Target, an SDR family NAD(P)-dependent oxidoreductase from Bacillota (possibly just one domain): MKNILITGAANGIGYYLARQLLSEGYNVTVLDLKTDNLSSLCEEYDSLFSLTCDVRDLKQMEICVSKSVKKYGSIDCAVHNA

Starting antibody Fv: VH: QVQLVQSGAEVKKPGSSVKVSCKASGGIFRALDISWVRQAPGQGLEWMGWISIAEGETNYAQKFQGRVIITADESSNTAYMELNSLKSEDTAVYYCAKVPSNQYDVKGNPIWRFFNIWGQGTMVTVSS VL: DIVLTQTPLSLPVSLGDQASISCRSSQSLLHSNGNNYLHWYLQKPGQSPKLLIYKASNRASGVPDRFSGSGSGTDFTLKISRVEAEDLGVYFCSQSVHNPPVTFGAGTKLELK

H: and L: mark the antibody's heavy and light chains, numbered sequentially along each; residues without a prefix are the target's. At the start, CDR-H3 lay along the L48–T52 strand, with H:N102 and H:Y104 pairing backbone to backbone. CDR-H1 and CDR-H2 met the helical lysines K67, K70 and K71. On the acidic side, H:K98 formed a salt bridge with D46, and the light chain reached D36 and E43. All structures and outcomes here are computed predictions, with no experiment behind them.

The first step combined H:N102->D, H:Y104->W and H:W112->F in CDR-H3, and predicted affinity was about the same. The strand pairing survived, as suits bonds made by backbone atoms. H:W104 added packing on K67, while the smaller H:F112 nearly lost touch with S39. The starting design remained the baseline.

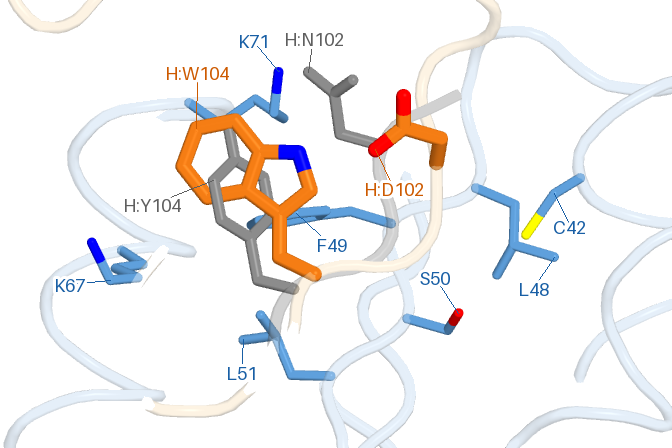
H:Y104->W and H:N102->D near F49, S50, L51 and K67, with old side chains gray, new ones orange and target residues blue. Only one of the repeated predictions is pictured each time, with dashes for its possible hydrogen bonds; the discussion ignores those that don't recur across predictions.

With H:A54->I in CDR-H2 and L:A60->S in CDR-L2, computed binding held level. The isoleucine packed on K70 instead of K71, and the serine's hydroxyl hydrogen-bonded to E43. However, H:E55 lost its salt bridge to K67, so gains and losses may have cancelled. Neither swap was kept.

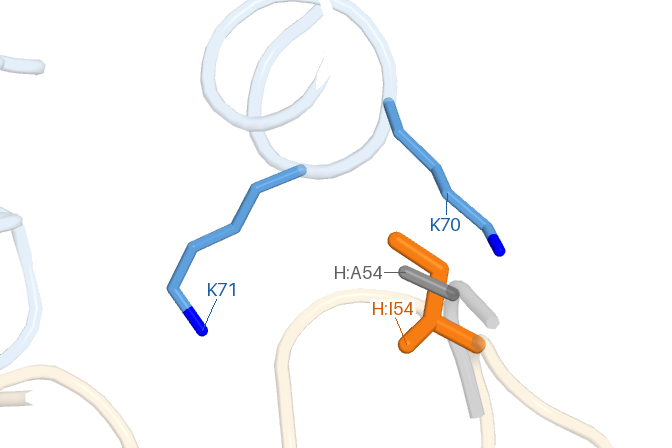
H:A54->I beside K70 and K71.

Next came H:E55->D and H:V106->P, which left predicted affinity essentially unchanged. The shorter acid still bridged to K67 and K70, though it no longer packed on K70. Proline covered T52 and Q60 as valine had. The baseline stayed.

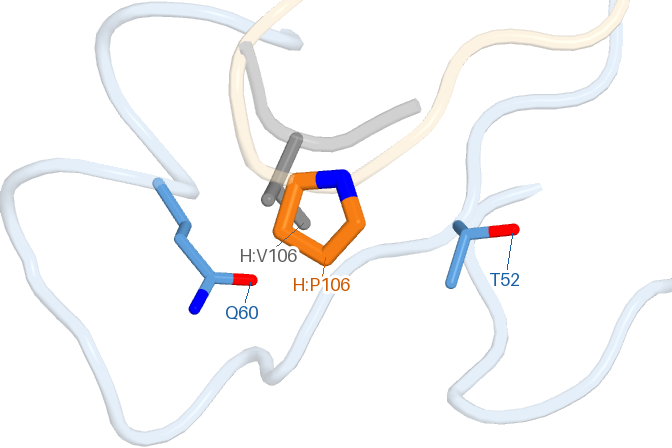
H:V106->P beside T52 and Q60.

Together, H:A54->Y, H:S101->K and H:D105->T were predicted to weaken binding and were dropped. The variant could not be placed reliably, so its contacts are unknown. H:S101 had hydrogen-bonded to the backbone of C42, Y45 and L48, a niche that might not fit a long lysine, but any of the swaps could be responsible.

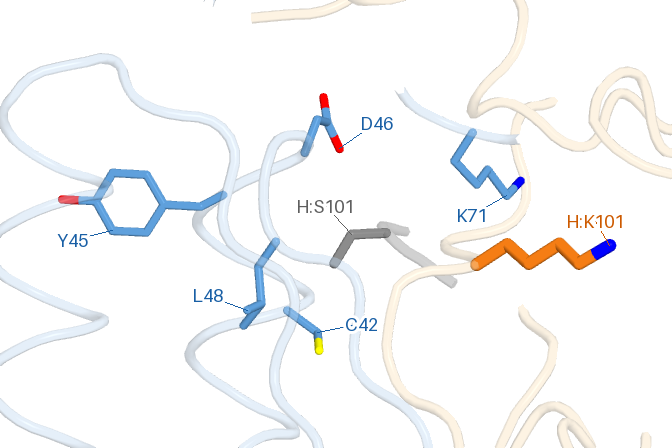
H:S101->K near C42, Y45, D46 and L48, with the variant laid onto the earlier design's pose.

Step five paired H:T58->I in CDR-H2 with L:N35->Y in CDR-L1, and computed binding went up. The swapped residues' contacts don't explain it: position H:58 had no stable partner either way, and the tyrosine only grazed D36, where asparagine had hydrogen-bonded. Elsewhere, H:S101 traded its Y45 and D46 contacts for bonds to K71, and H:N102 reached the C42 backbone. This became the baseline.

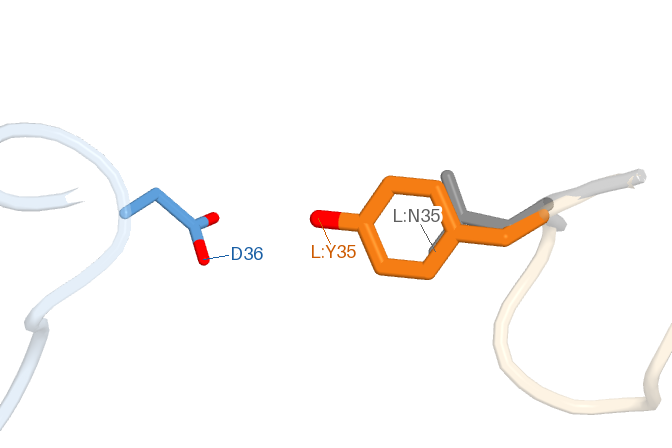
L:N35->Y beside D36, with the old binder laid onto the new pose.

H:I28->T in CDR-H1 and H:P100->F in CDR-H3 were predicted to strengthen binding. Isoleucine had only brushed N27, whereas threonine's hydroxyl hydrogen-bonded to it. Phenylalanine packed on C42 and E43, where proline had made no lasting contact. H:V2 and H:K98 also packed on D46, while the K71 and C42 bonds from step five disappeared. Either swap could have helped, and both entered the baseline.

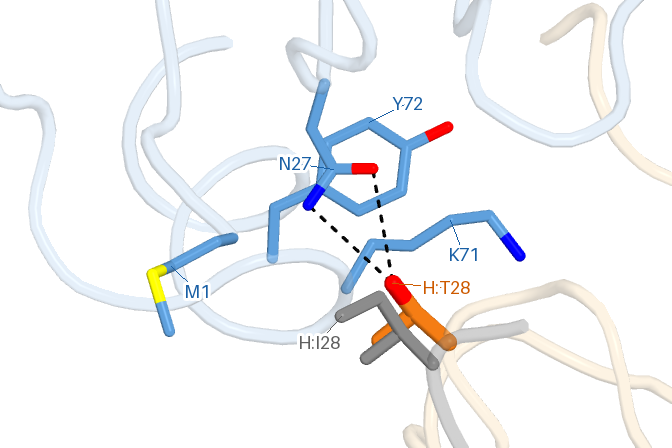
H:I28->T among M1, N27, K71 and Y72.

For H:A54->Y with H:G108->W, predicted affinity was lower. Both small residues had barely reached the target; now tyrosine packed on K70 and K71, and tryptophan on Q60, I63, C64 and K67. The extra contact doesn't explain a loss, though replacing glycine may have strained CDR-H3, and H:N102 stopped packing on C42. Both were discarded.

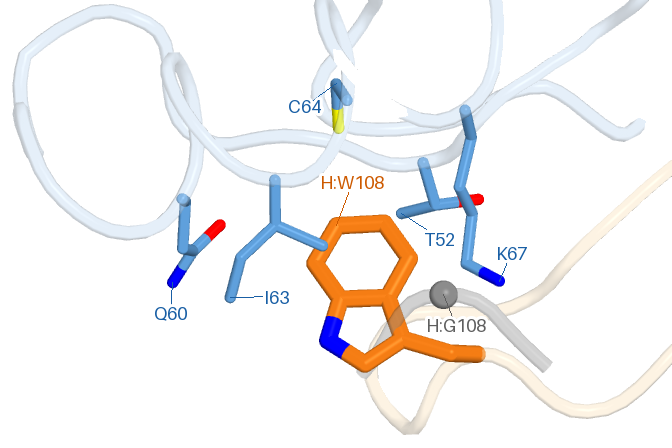
H:G108->W against Q60, I63, C64 and K67.

Computed binding went down sharply with H:A31->D and H:Y104->F, and no trustworthy pose emerged. H:A31 had sat against K71 and Y72, its backbone bonded to K71, so aspartate may have been too large or polar there. H:Y104 had packed on F49, L51 and K67, and losing its hydroxyl may also have mattered. The baseline was unchanged.

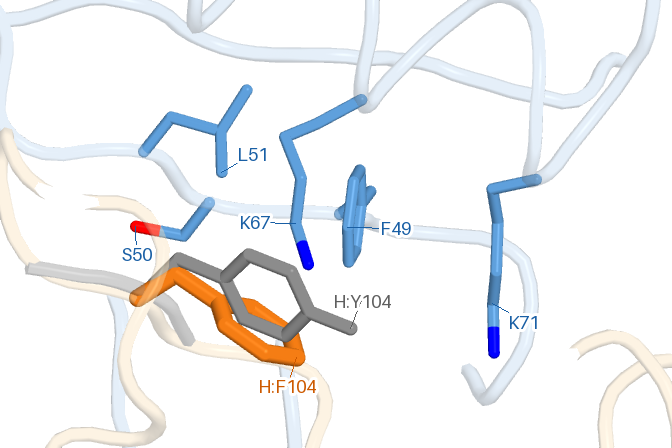
H:Y104->F near F49, S50, L51 and K67.

Step nine made H:S101->E, H:V106->L and L:Y35->R, and predicted affinity was much higher. Leucine packed on T52, where valine had been on Q60. The glutamate found no steady partner, and arginine merely skimmed D36, which the tyrosine had by then been hydrogen-bonding. H:F100 gained packing on D46 and H:N102 regained the C42 backbone, so a better-seated CDR-H3 is one possible explanation. All three went into the baseline.

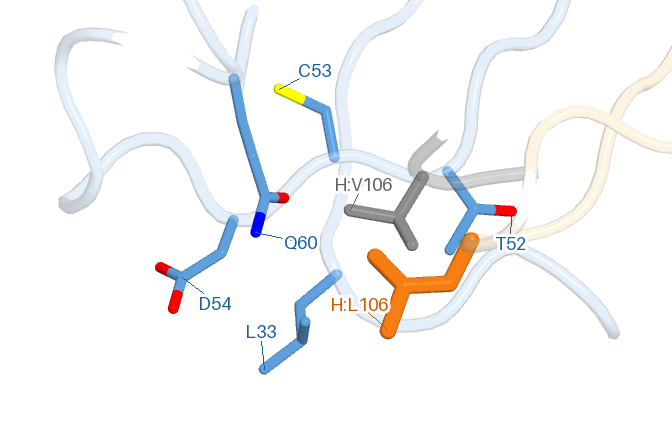
H:V106->L near T52, D54 and Q60.

The reversion H:L106->V, together with H:N116->R in CDR-H3, was predicted to weaken binding greatly. Valine touched both T52 and Q60. Arginine turned asparagine's hydrogen bond to D46 into a salt bridge and also reached E43. But H:F100 left D46, H:Q103 lost S39, and H:Y104 lost a backbone bond to T52, suggesting a disturbed loop. Neither swap stayed.

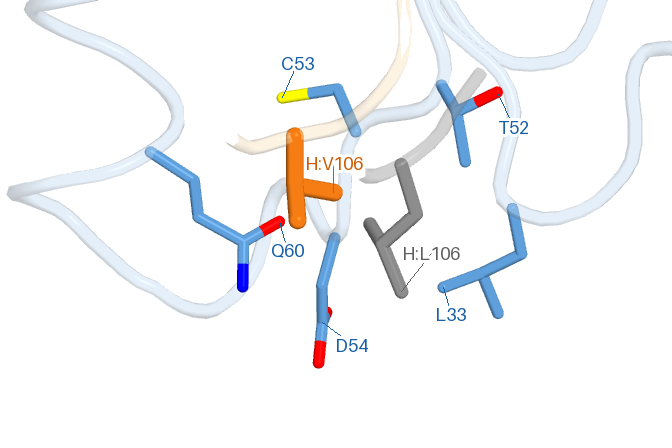
H:L106->V near T52, D54 and Q60.

When H:N116->R was paired with L:R35->Y, computed binding went down. The tyrosine hydrogen-bonded to D36 again. H:R116 bridged to E43 in place of the old bond to D46, and H:K98 lost its own D46 salt bridge. Another positive charge may have competed with that lysine. The baseline stood.

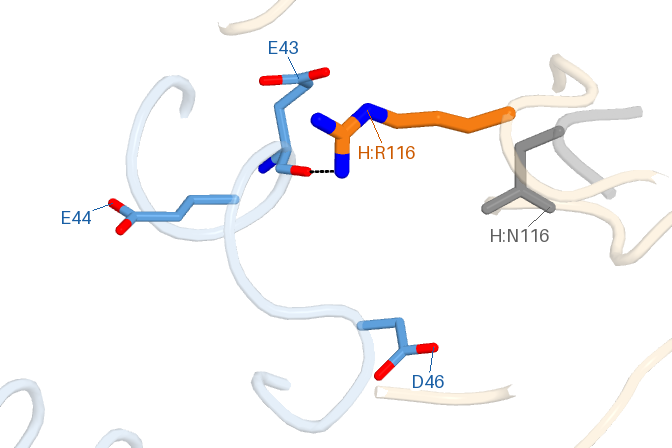
H:N116->R near E43, E44 and D46.

H:G56->D, H:E101->S and L:R35->Y gave a far lower predicted affinity and were set aside. Position H:56 stayed clear of the target, serine only grazed F49 and K71, and tyrosine bonded to and packed on D36. Meanwhile H:F100 lost D46, and H:N102 and H:W112 lost contacts with C42. Any harm from the swaps was probably indirect, perhaps through loop shape or charge.

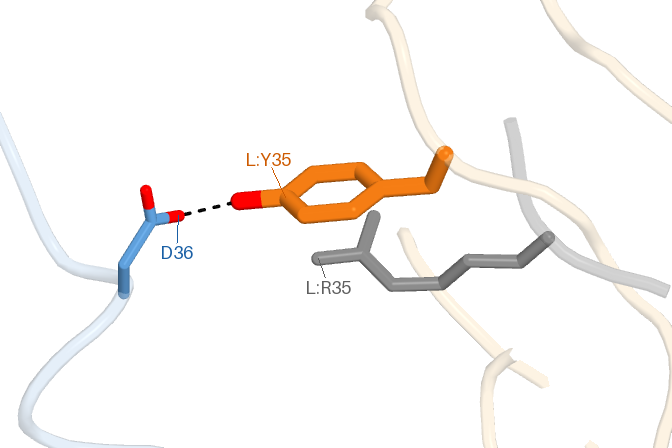
L:R35->Y beside D36.

Combining H:L106->V with L:P100->D in CDR-L3 sent computed binding steeply down. Position L:100 had no consistent contact in either form. Valine again spanned T52 and Q60, while H:F100 and H:N116 lost D46 and H:N102 lost the Y45 backbone. Leucine may seat the loop better, although removing the proline could also have been costly. The baseline was retained.

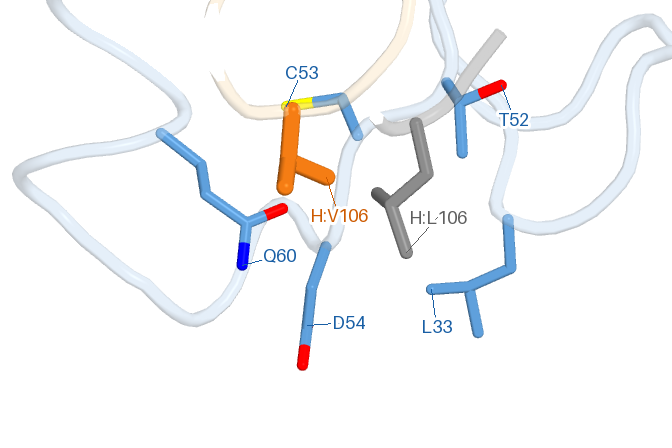
H:L106->V with T52, C53 and Q60 nearby.

Step fourteen brought together H:E101->S, H:L106->V and H:N116->R, and was predicted to weaken binding substantially. Serine, like glutamate, had no steady partner, valine added Q60, and arginine moved from D46 to E43. H:N102 lost its bonds to the C42 and Y45 backbone, and H:Q103 came off S50, again hinting at a shifted loop. None was carried forward.

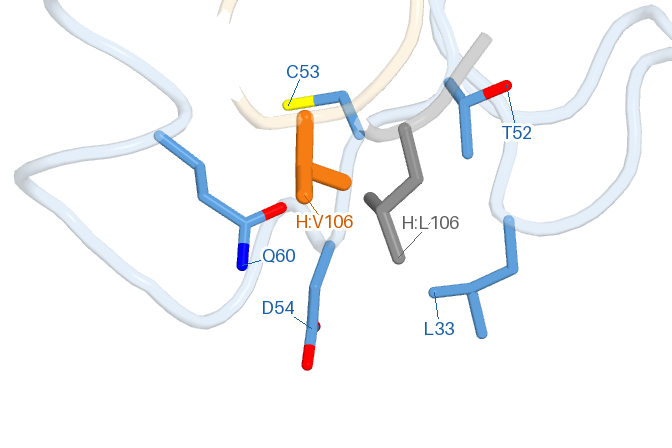
H:L106->V alongside L33, T52 and Q60.

With H:W112->T and H:N116->R, predicted affinity was much lower. Tryptophan had covered S39 and C42, and the small threonine held neither. Arginine once more bridged to E43 while H:K98 lost its salt bridge to D46. Both changes plausibly contributed, and both were rejected.

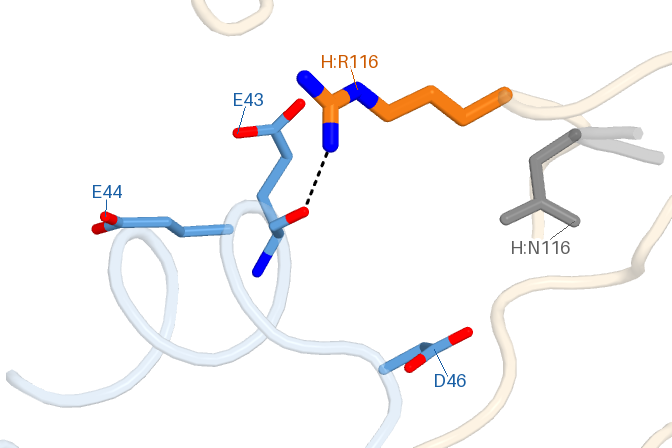
H:N116->R beside E43 and D46.

The best design was the baseline from step nine, carrying H:I28->T, H:T58->I, H:P100->F, H:S101->E, H:V106->L and L:N35->R. Its interface was confidently modelled, and its predicted affinity was far higher than the start's.

Final sequence: VH: QVQLVQSGAEVKKPGSSVKVSCKASGGTFRALDISWVRQAPGQGLEWMGWISIAEGEINYAQKFQGRVIITADESSNTAYMELNSLKSEDTAVYYCAKVFENQYDLKGNPIWRFFNIWGQGTMVTVSS VL: DIVLTQTPLSLPVSLGDQASISCRSSQSLLHSNGRNYLHWYLQKPGQSPKLLIYKASNRASGVPDRFSGSGSGTDFTLKISRVEAEDLGVYFCSQSVHNPPVTFGAGTKLELK

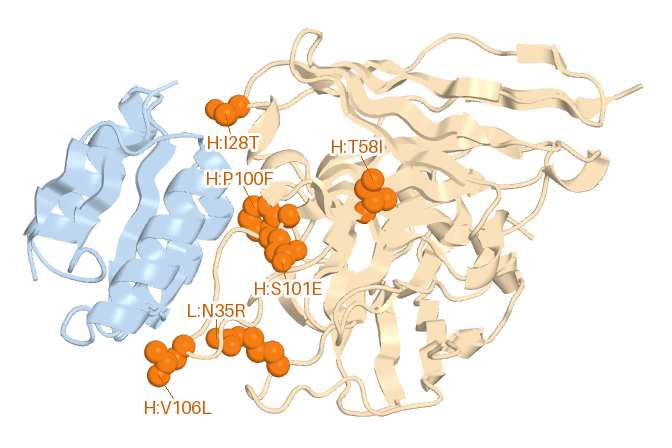
The final complex, with the target pale blue, the binder pale orange and side chains that differ from the start as orange spheres.

No swap was tested alone, so the lessons rest on combinations. The predictions favor a CDR-H3 paired with the S50–T52 backbone, with an aromatic at H:104 over F49 and L51 and leucine at H:106 on T52. Polar H:N102 and H:Q103 bond around C42, Y45 and S39, while large rings at H:100 and H:112 cover the S39–D46 stretch. D46 suits lysine at H:98 with neutral asparagine at H:116, and L:Y54 holds E43. Across the site, the predictions favor threonine at H:28 for N27, alanine at H:31 against K71 and Y72, and an acid at H:55 for K70. H:I58, H:E101 and L:R35 are worth keeping, though direct contacts don't explain their role.

Every variant with arginine at H:116, tyrosine at H:54 or a return to valine at H:106 had lower predicted affinity. The predictions also counsel caution with tryptophan at H:108, aspartate at H:31 and a small residue at H:112. Above all, they favor preserving CDR-H3's existing bonds over adding a salt bridge or more bulk at their expense.